Q: The target is RelE, the toxin of a bacterial toxin-antitoxin pair, here from Acidobacteriota. The binder is a nanobody. What is the starting point?
Target sequence: MRVVCPPNFVREALAQEGPVRDGLSKMLRIASDLSFADLLKHQGVHLEKLTGKTDPVTKKPLYSLRATRAARVIALVDGDTLVLLTVVSDHDKAYK
Starting binder sequence: QVQLQESGGGLVQPGGSLRLSCAASGRISSDDSMSWFRQAPGKEREFVATAFGGGAGTFYADSVQGRFTVSRDNAKNTVYLQMNSLKPEDTAVYYCAIGDGLFYGSPPLYWGQGTQVTVSS

The two are predicted to dock like this:
């Protein structure tokens, strides 16, 4: 997919500890190499639509991707474009 | 502390084109996102397009994808919206907006006064 990393997401990613940064780097490489359909099947990245969750500004459905066992990325998807919004832990899920 | 001035609105026939401009003055960063929104009569303001900061790319509402192109000139602190294949449903006041945070729970910090676009048959 075409991966968009806005500057606020880059700042959040760089603020993470080393293991999470390494997980984000691996996730980004995989997402860049695969189509949307192939990402949905990828067990490690585990691209998942967040049922009933939309971005309040764009009204688009929210998705999550796994960076590590405990860290996820919230994203927007539009065609072949993946826009990365924020990094969350499982206990700090942004959609709560 | 940031002032936004939109221009380029007007009356156009269906299928026509317009180019909107928005010049920002005051303190803005090239890392700030510059976006377009619109509000038709009796409707809520809706997202149109964004040019992400730091050259990170662009993003469009479904209703304008493939017809509108957002671009920016950081040296002039100006965002543009090229609107092609205009339809009557594109009739609205178009607003320029600037924000550090992006769409996820972070509304724009600064708004322009808007420019009217009217597409009439």
């Amino acid at each position: 997919m075409r991966v968009v990393c806005p500057p606020n997401f880059v700042r959040e990613a760089l603020a993470q500890e080393g293991p999470v940064r390494d997980g984000l780097s691996k996730m980004l490489r995989i997402a860049s190499d695969l189509s949307f359909a192939d990402l949905l099947k990828h067990q490690g990245v585990h691209l998942e639509k967040l049922t009933g969750k939309t971005d309040p500004v764009t009204k688009k459905p929210l998705y999550s991707l796994r960076a590590t066992r405990a860290a996820r990325v919230i994203a927007l998807v539009d065609g072949d474009t993946l826009v990365l919004l924020t990094v969350v832990s499982d206990h700090d899920k942004a959609y709560k | 502390q940031v002032q936004l001035q939109e221009s380029g609105g007007g009356l156009v026939q269906p299928g026509g084109s317009l180019r909107l401009s928005c010049a920002a003055s005051g303190r803005i960063s090239s890392d700030d996102s510059m976006s377009w929104f619109r509000q038709a009569p009796g409707k809520e303001r809706e997202f149109v397009a964004t040019a992400f900061g730091g050259g990170a790319g662009t993003f469009y509402a479904d209703s304008v994808q493939g017809r509108f192109t957002v671009s920016r000139d950081n040296a002039k602190n100006t965002v543009y919206l090229q609107m092609n294949s205009l339809k009557p449903e594109d009739t609205a006041v178009y607003y320029c907006a600037i924000g550090d945070g992006l769409f996820y729970g972070s509304p724009p910090l600064y708004w322009g006064q808007g420019t009217q676009v009217t597409v009439s048959s």

A: Numbering runs sequentially along each chain, not by an antibody scheme. Structures and binding changes alike are computed by a prediction model, not measured in the lab. In the starting pose, binder F52 sits against the target's V4, P6 and V83, while F59 lies over K60, L76, D78 and V83. In the third loop, D100 forms a salt bridge with the target's R11, F103 meets T58, and Y104 covers L62, L85 and T86. Framework residue D62 pairs with K60. This design is the first incumbent.

Q: Take D31Y+F52Y+T58D. Binder D31 rests on the target's P7, F52 fills the V4, P6 and V83 patch, and T58 hydrogen-bonds to R2 through its backbone. What consequence does the triple edit have for binding?

A: Binding is predicted to become much weaker, so the incumbent stays. The model finds no reliable pose, leaving no new contacts to read. One possible factor is the polar hydroxyl that F52Y brings to a hydrophobic patch, but the edits are not separated.

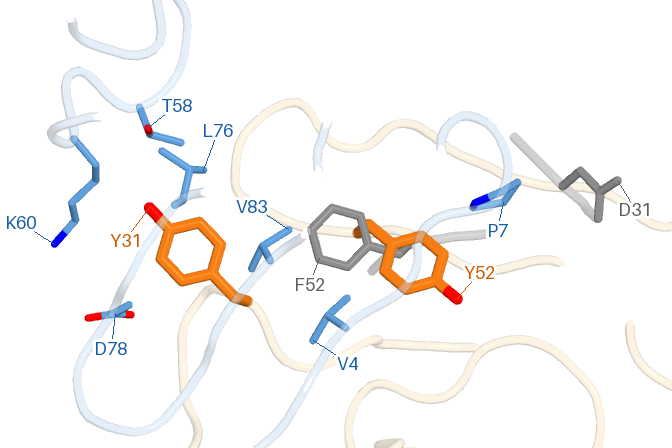
D31Y and F52Y near target residues P7, V4 and V83, with the old side chain in gray, the new one in orange and the target's residues in blue. The close-ups each come from a single predicted structure, whose polar contacts are dashed; the discussion ignores those that don't recur across predictions.

Q: Next is G54L+F59H+F103H. Binder G54 only grazes the target's P7, F59 covers K60, L76, D78 and V83, and F103 touches T58. Does this mutant hold on more tightly?

A: Seemingly not; its predicted grip loosens, and the incumbent stays. Again the mutant has no dependable pose. Histidine is more polar than phenylalanine, which may suit the hydrophobic part of the F59 site poorly.

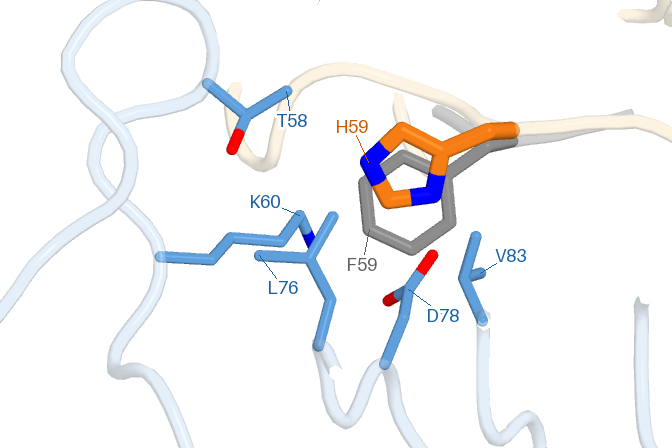
F59H beside target residues K60, L76, D78 and V83.

Q: Now D32Y+L102G+G105R. Binder D32 and L102 have no steady contact with the target, and G105 just brushes P56. Is that an upgrade?

A: Yes, a predicted upgrade, and all three edits carry forward. Y32 now rests on the target's P7, G102 makes only light contacts, and R105 lies along K96 despite their like charges. D100 also gains a backbone-to-backbone hydrogen bond with N8. The added aromatic contact at P7 may help, but no single edit can claim the gain.

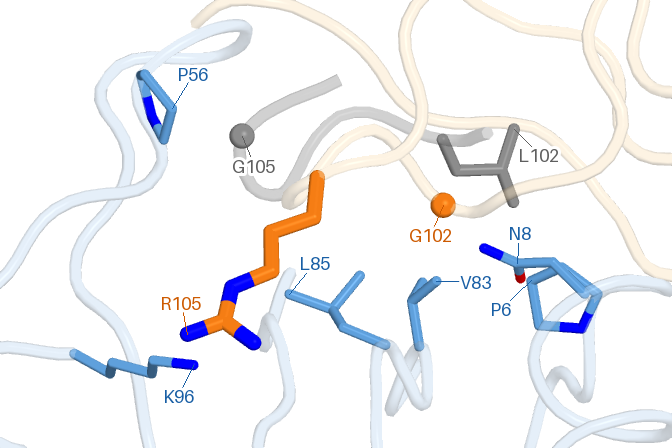
L102G and G105R near target residues P6, N8, P56, L85 and K96.

Q: I need a binder at least as good as the new incumbent. F52L+F59K+G101V changes F52, which touches the target's V4 and V83; F59, which covers T58, K60, L76, D78 and V83; and G101, which skims P6 and N8. Does it clear that bar?

A: No, it is predicted to fall far short, and the incumbent stays. No trustworthy pose emerges. F59K places a positive charge near the target's K60, a likely source of repulsion, although D78 is also nearby.

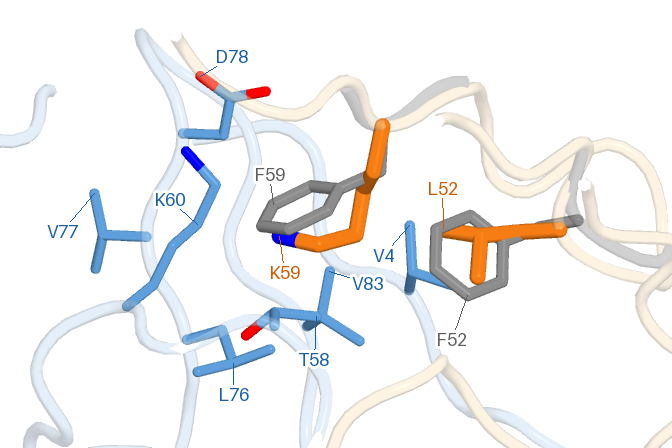
F52L and F59K near target residues V4, K60, D78 and V83, with the mutant laid onto the earlier design's pose.

Q: So if I introduce D31T+F52V, does binding go down? Binder D31 now touches the target's P7 only lightly, and F52 still sits on V4 and V83.

A: Yes, it is predicted to drop sharply, so neither edit is kept. The pose is too uncertain to interpret. Valine is smaller than phenylalanine and probably covers less of the V4 and V83 patch.

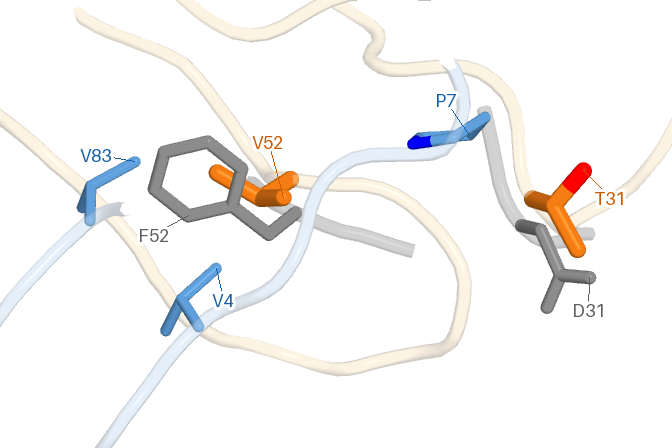
D31T and F52V near target residues P7, V4 and V83.

Q: What about F59W+F103Y? Binder F59 spans the target's T58, K60, L76, D78 and V83, and F103 now rests on V57. What consequence does the pair have?

A: Binding is predicted to become much weaker, and the incumbent stays. The model offers no firm placement for either new side chain. Tryptophan is aromatic too, but its larger size may not fit where phenylalanine does.

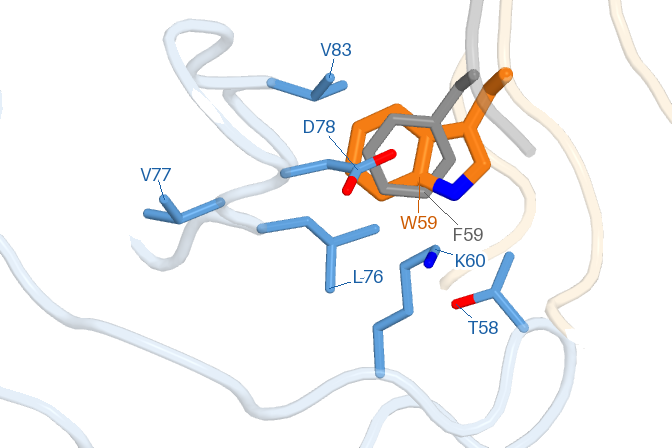
F59W beside target residues T58, K60, L76, D78 and V83.

Q: Try F59W again, now as F59W+Y104M+S106Q. Binder Y104 covers the target's P56, L62, L85 and T86, and S106 hydrogen-bonds to N8. Does this mutant hold on more tightly?

A: Seemingly not; its predicted grip loosens greatly, and the incumbent stays. With no reliable pose, the cause stays open. Tryptophan's bulk is again a candidate, as is the loss of the aromatic ring at 104.

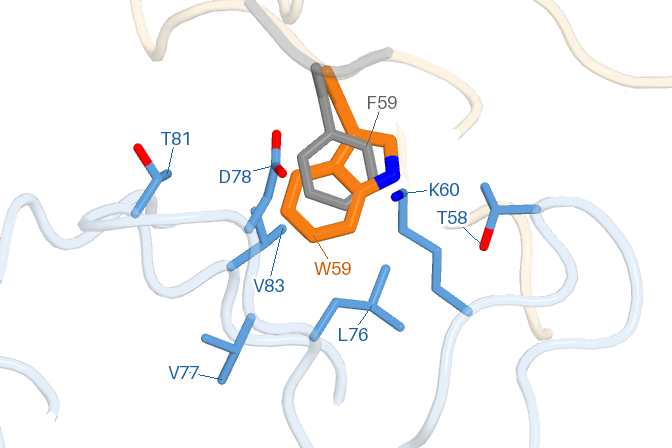
F59W beside target residues K60, L76, D78, T81 and V83.

Q: Is F52Y+D100A an upgrade? Binder F52 touches the target's V4 and V83. D100 touches P7, shares a backbone hydrogen bond with N8 and forms a salt bridge with R11.

A: No, a predicted downgrade, so the incumbent stays. Here the pose is readable: Y52 keeps V4 and V83, and A100 keeps the N8 backbone bond but loses R11 and P7. R105 also leaves K96. Alanine has no charge to pair with R11, which is the likeliest reason.

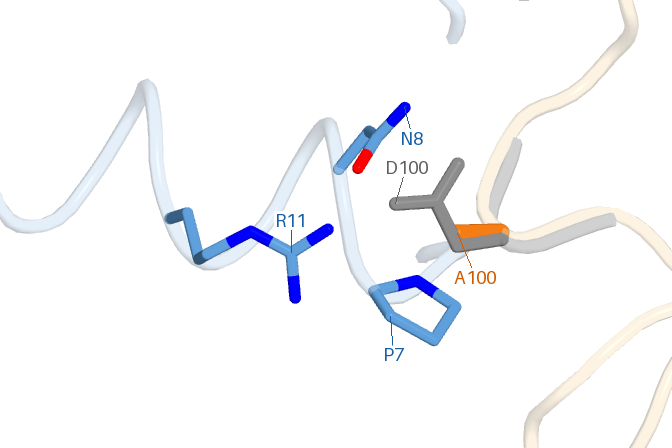
D100A near target residues P7, N8 and R11.

Q: I still need at least the incumbent's binding. F59T+D100F+Y104D alters F59 on the target's T58, K60, L76, D78 and V83; D100, paired with R11; and Y104 on P56, L62, L85 and T86. Does it clear the bar?

A: No, it is predicted to fall far short, and the incumbent stays. No pose can be trusted. D100F removes the negative charge facing R11, a plausible part of the loss among three large changes.

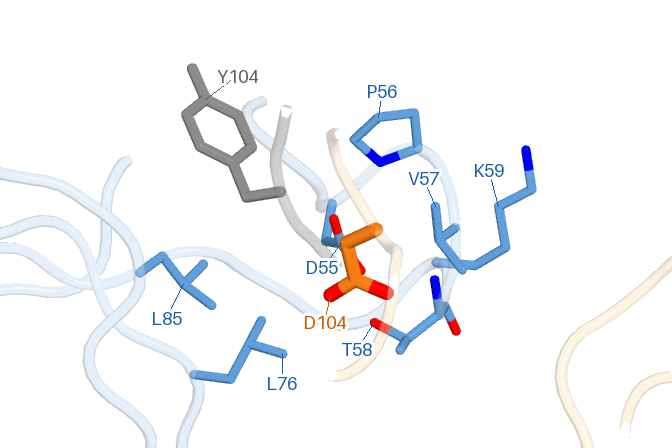
Y104D near target residues P56, L76 and L85, with the mutant laid onto the earlier design's pose.

Q: If I introduce G101T+F103H+R105I, does binding go down? Binder G101 skims the target's P6 and N8, F103 rests on V57, and R105 lies along K96.

A: Yes, a large drop is predicted, and the incumbent stays. The new contacts cannot be read. Histidine's greater polarity may be a poor match for V57, but the edits are not isolated.

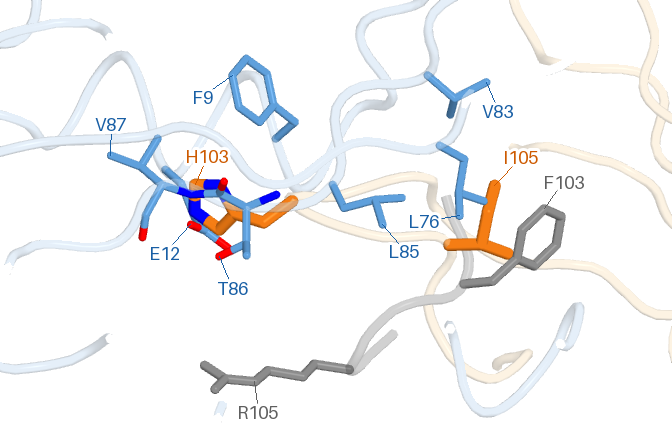
F103H and R105I near target residues E12, L85 and T86, with the mutant laid onto the earlier design's pose.

Q: Consider D31E+F59L+G102A. Binder D31 lightly touches the target's P7, F59 spans T58, K60, L76, D78 and V83, and G102 has only faint contacts. What consequence follows?

A: Binding is predicted to become stronger, and all three edits join the incumbent. E31 contacts P7 and forms a salt bridge with R11. L59 keeps K60 and D78 but gives up the rest, while F52 regains P6. Y32 leaves P7, and D100 loses its N8 bond. Leucine is still hydrophobic, which may explain why the ring at 59 can be spared; the source of the gain is unclear.

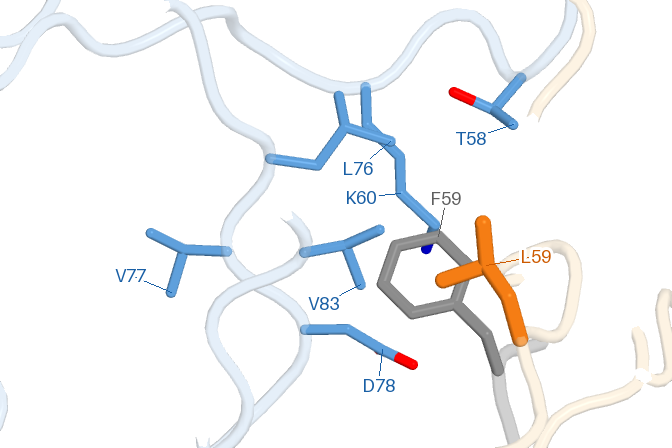
F59L beside target residues T58, K60, L76, D78 and V83.

Q: Does F52N+G53Y+Y104W hold on more tightly? Binder F52 fills the target's V4, P6 and V83 patch, G53 grazes P7, and Y104 covers P56, L62, L85 and T86.

A: Seemingly not; its predicted grip loosens greatly, and the incumbent stays. The model cannot settle the pose. Asparagine is polar and probably ill suited to the patch F52 fills.

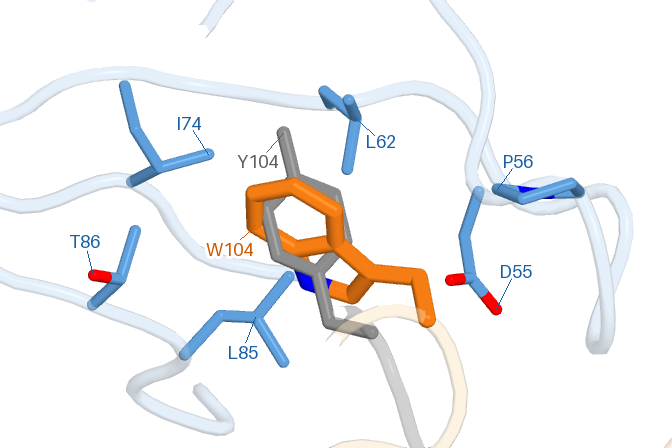
Y104W near target residues P56, L62, I74, L85 and T86.

Q: Is E31D+Y32D+A102L an upgrade? It restores the starting residue at all three positions. Binder E31 touches the target's P7 and pairs with R11, Y32 has no steady contact, and A102 lightly meets N8 and L85.

A: No, a predicted downgrade, and the incumbent stays. D31 keeps both P7 and R11, D32 touches nothing steadily, and L102 makes fuller contact with N8 and L85. R105 even gains a salt bridge with the target's E12. However, D100 loses its own salt bridge with R11, which may outweigh those gains.

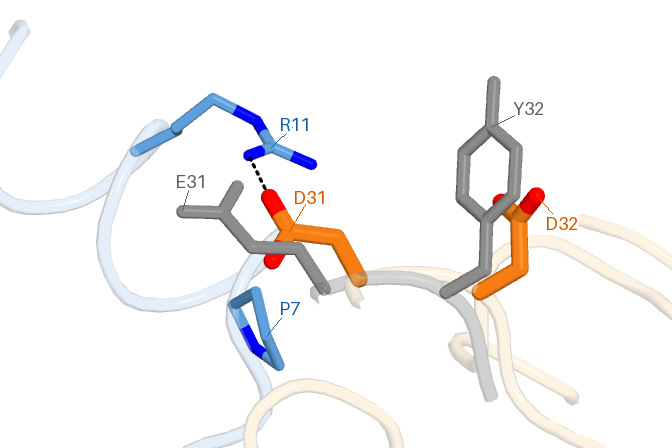
E31D and Y32D near target residues P7 and R11.

Q: Does D100S+Y104W+R105Y at least match the incumbent? Binder D100 pairs with the target's R11, Y104 covers P56, L62, L85 and T86, and R105 now rests on T86.

A: No, it is predicted to fall short, and the incumbent stays. S100 has no steady contact. W104 swaps P56 for I74 but keeps the rest, and Y105 only brushes K96. Uncharged serine cannot replace the salt bridge to R11, a likely cost.

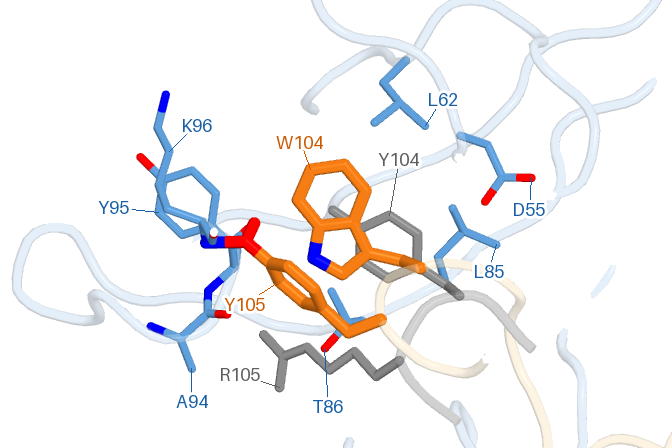
Y104W and R105Y near target residues L62, L85, T86 and K96.

Q: If I introduce G54N+A56G+L59T, does binding go down? Binder G54 and A56 make light contacts around the target's P7 and V4, and L59 sits on K60 and D78.

A: Yes, it is predicted to drop, and the incumbent stays. N54 loses P7, and G56 still touches V4 lightly. T59 hydrogen-bonds with D78 but leaves K60, and E31 loses R11. Threonine is smaller and more polar than leucine, so the new bond may not repay the lost hydrophobic contact.

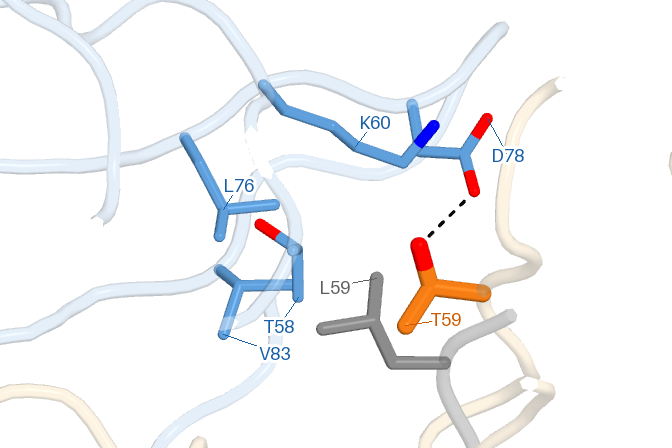
L59T beside target residues K60, L76, D78 and V83.

Q: What consequence does F52A+F103L+R105H have? Binder F52 fills the target's V4, P6 and V83 patch, F103 rests on V57, and R105 on T86.

A: Binding is predicted to become much weaker, and the incumbent stays. No dependable pose appears. Alanine is far smaller than phenylalanine and probably leaves much of the patch uncovered.

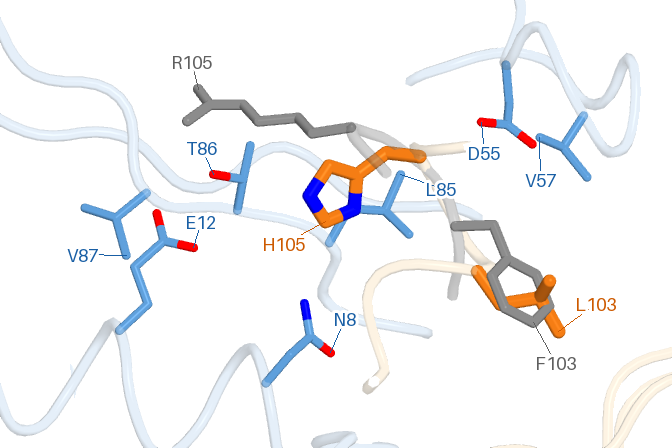
F103L and R105H near target residues E12, V57, L85 and T86, with the mutant laid onto the earlier design's pose.

Q: Does E31D+G57A hold on more tightly? Binder E31 touches the target's P7 and pairs with R11, while G57 has no steady contact.

A: Seemingly yes, by prediction, and both edits carry forward. D31 now only grazes P7 and loses R11, while A57 lightly meets R2 and V4. D100 regains P7 and its backbone bond with N8, though F52 leaves P6 and Y104 leaves P56. D100's added contacts may compensate for the shorter acid at 31, but the edits are not separated.

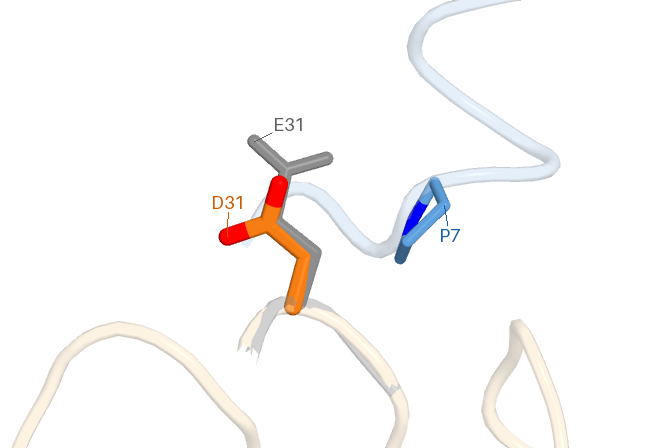
E31D near target residue P7, with the old binder laid onto the new pose.

Q: Is F103I+Y104F an upgrade? Binder F103 rests on the target's V57, and Y104 on L85 and T86.

A: No, a predicted downgrade, and the incumbent stays. I103 keeps V57. F104 keeps L85, loses T86, and reaches D55 and V57, while D100 loses P7. These modest shifts do not clearly explain the result.

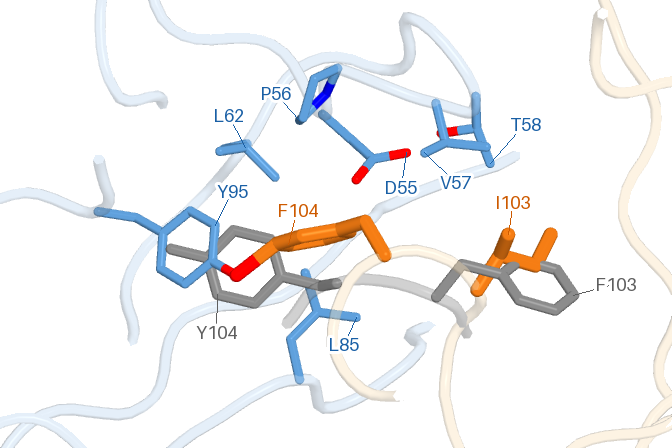
F103I and Y104F near target residues D55, V57, L62 and L85.

Q: Which design is the overall best, then?

A: The incumbent carrying D32Y, G57A, F59L, L102A and G105R relative to the start, with position 31 back to aspartate. It is predicted to bind far better than the start, with moderate confidence in its interface.
Final binder sequence: QVQLQESGGGLVQPGGSLRLSCAASGRISSDYSMSWFRQAPGKEREFVATAFGGGAATLYADSVQGRFTVSRDNAKNTVYLQMNSLKPEDTAVYYCAIGDGAFYRSPPLYWGQGTQVTVSS

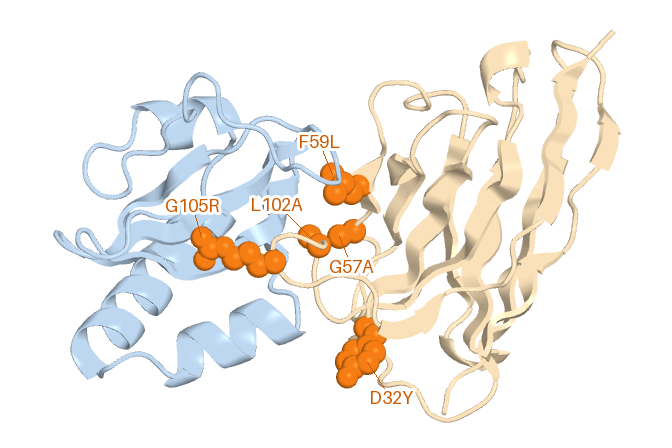
The whole final complex, with the target in pale blue, the binder in pale orange and the side chains that differ from the start as orange spheres.

Q: What does this target want from a binder?

A: The predictions favor an acid at 100 to pair with the target's R11: alanine, phenylalanine and serine all lose there, though always alongside other edits. They favor phenylalanine at 52 against V4 and V83; tyrosine, leucine, valine, asparagine and alanine all appear in losing mutants. At 59, near K60 and D78, phenylalanine and leucine both serve, while histidine, lysine, tryptophan and threonine do not fare well.

Phenylalanine at 103, by V57, and tyrosine at 104, by L85 and T86, are also best kept, since every mutant changing them loses. Arginine at 105 belongs to the best design, though its closeness to K96 leaves its benefit unexplained. At 31, aspartate and glutamate both appear in improved designs, while tyrosine and threonine appear only in losing ones.

What to avoid, then, is polar or undersized side chains at 52, a positive charge or extra bulk at 59, and loss of the negative charge at 100. Because no edit was tried alone, these remain tendencies rather than rules.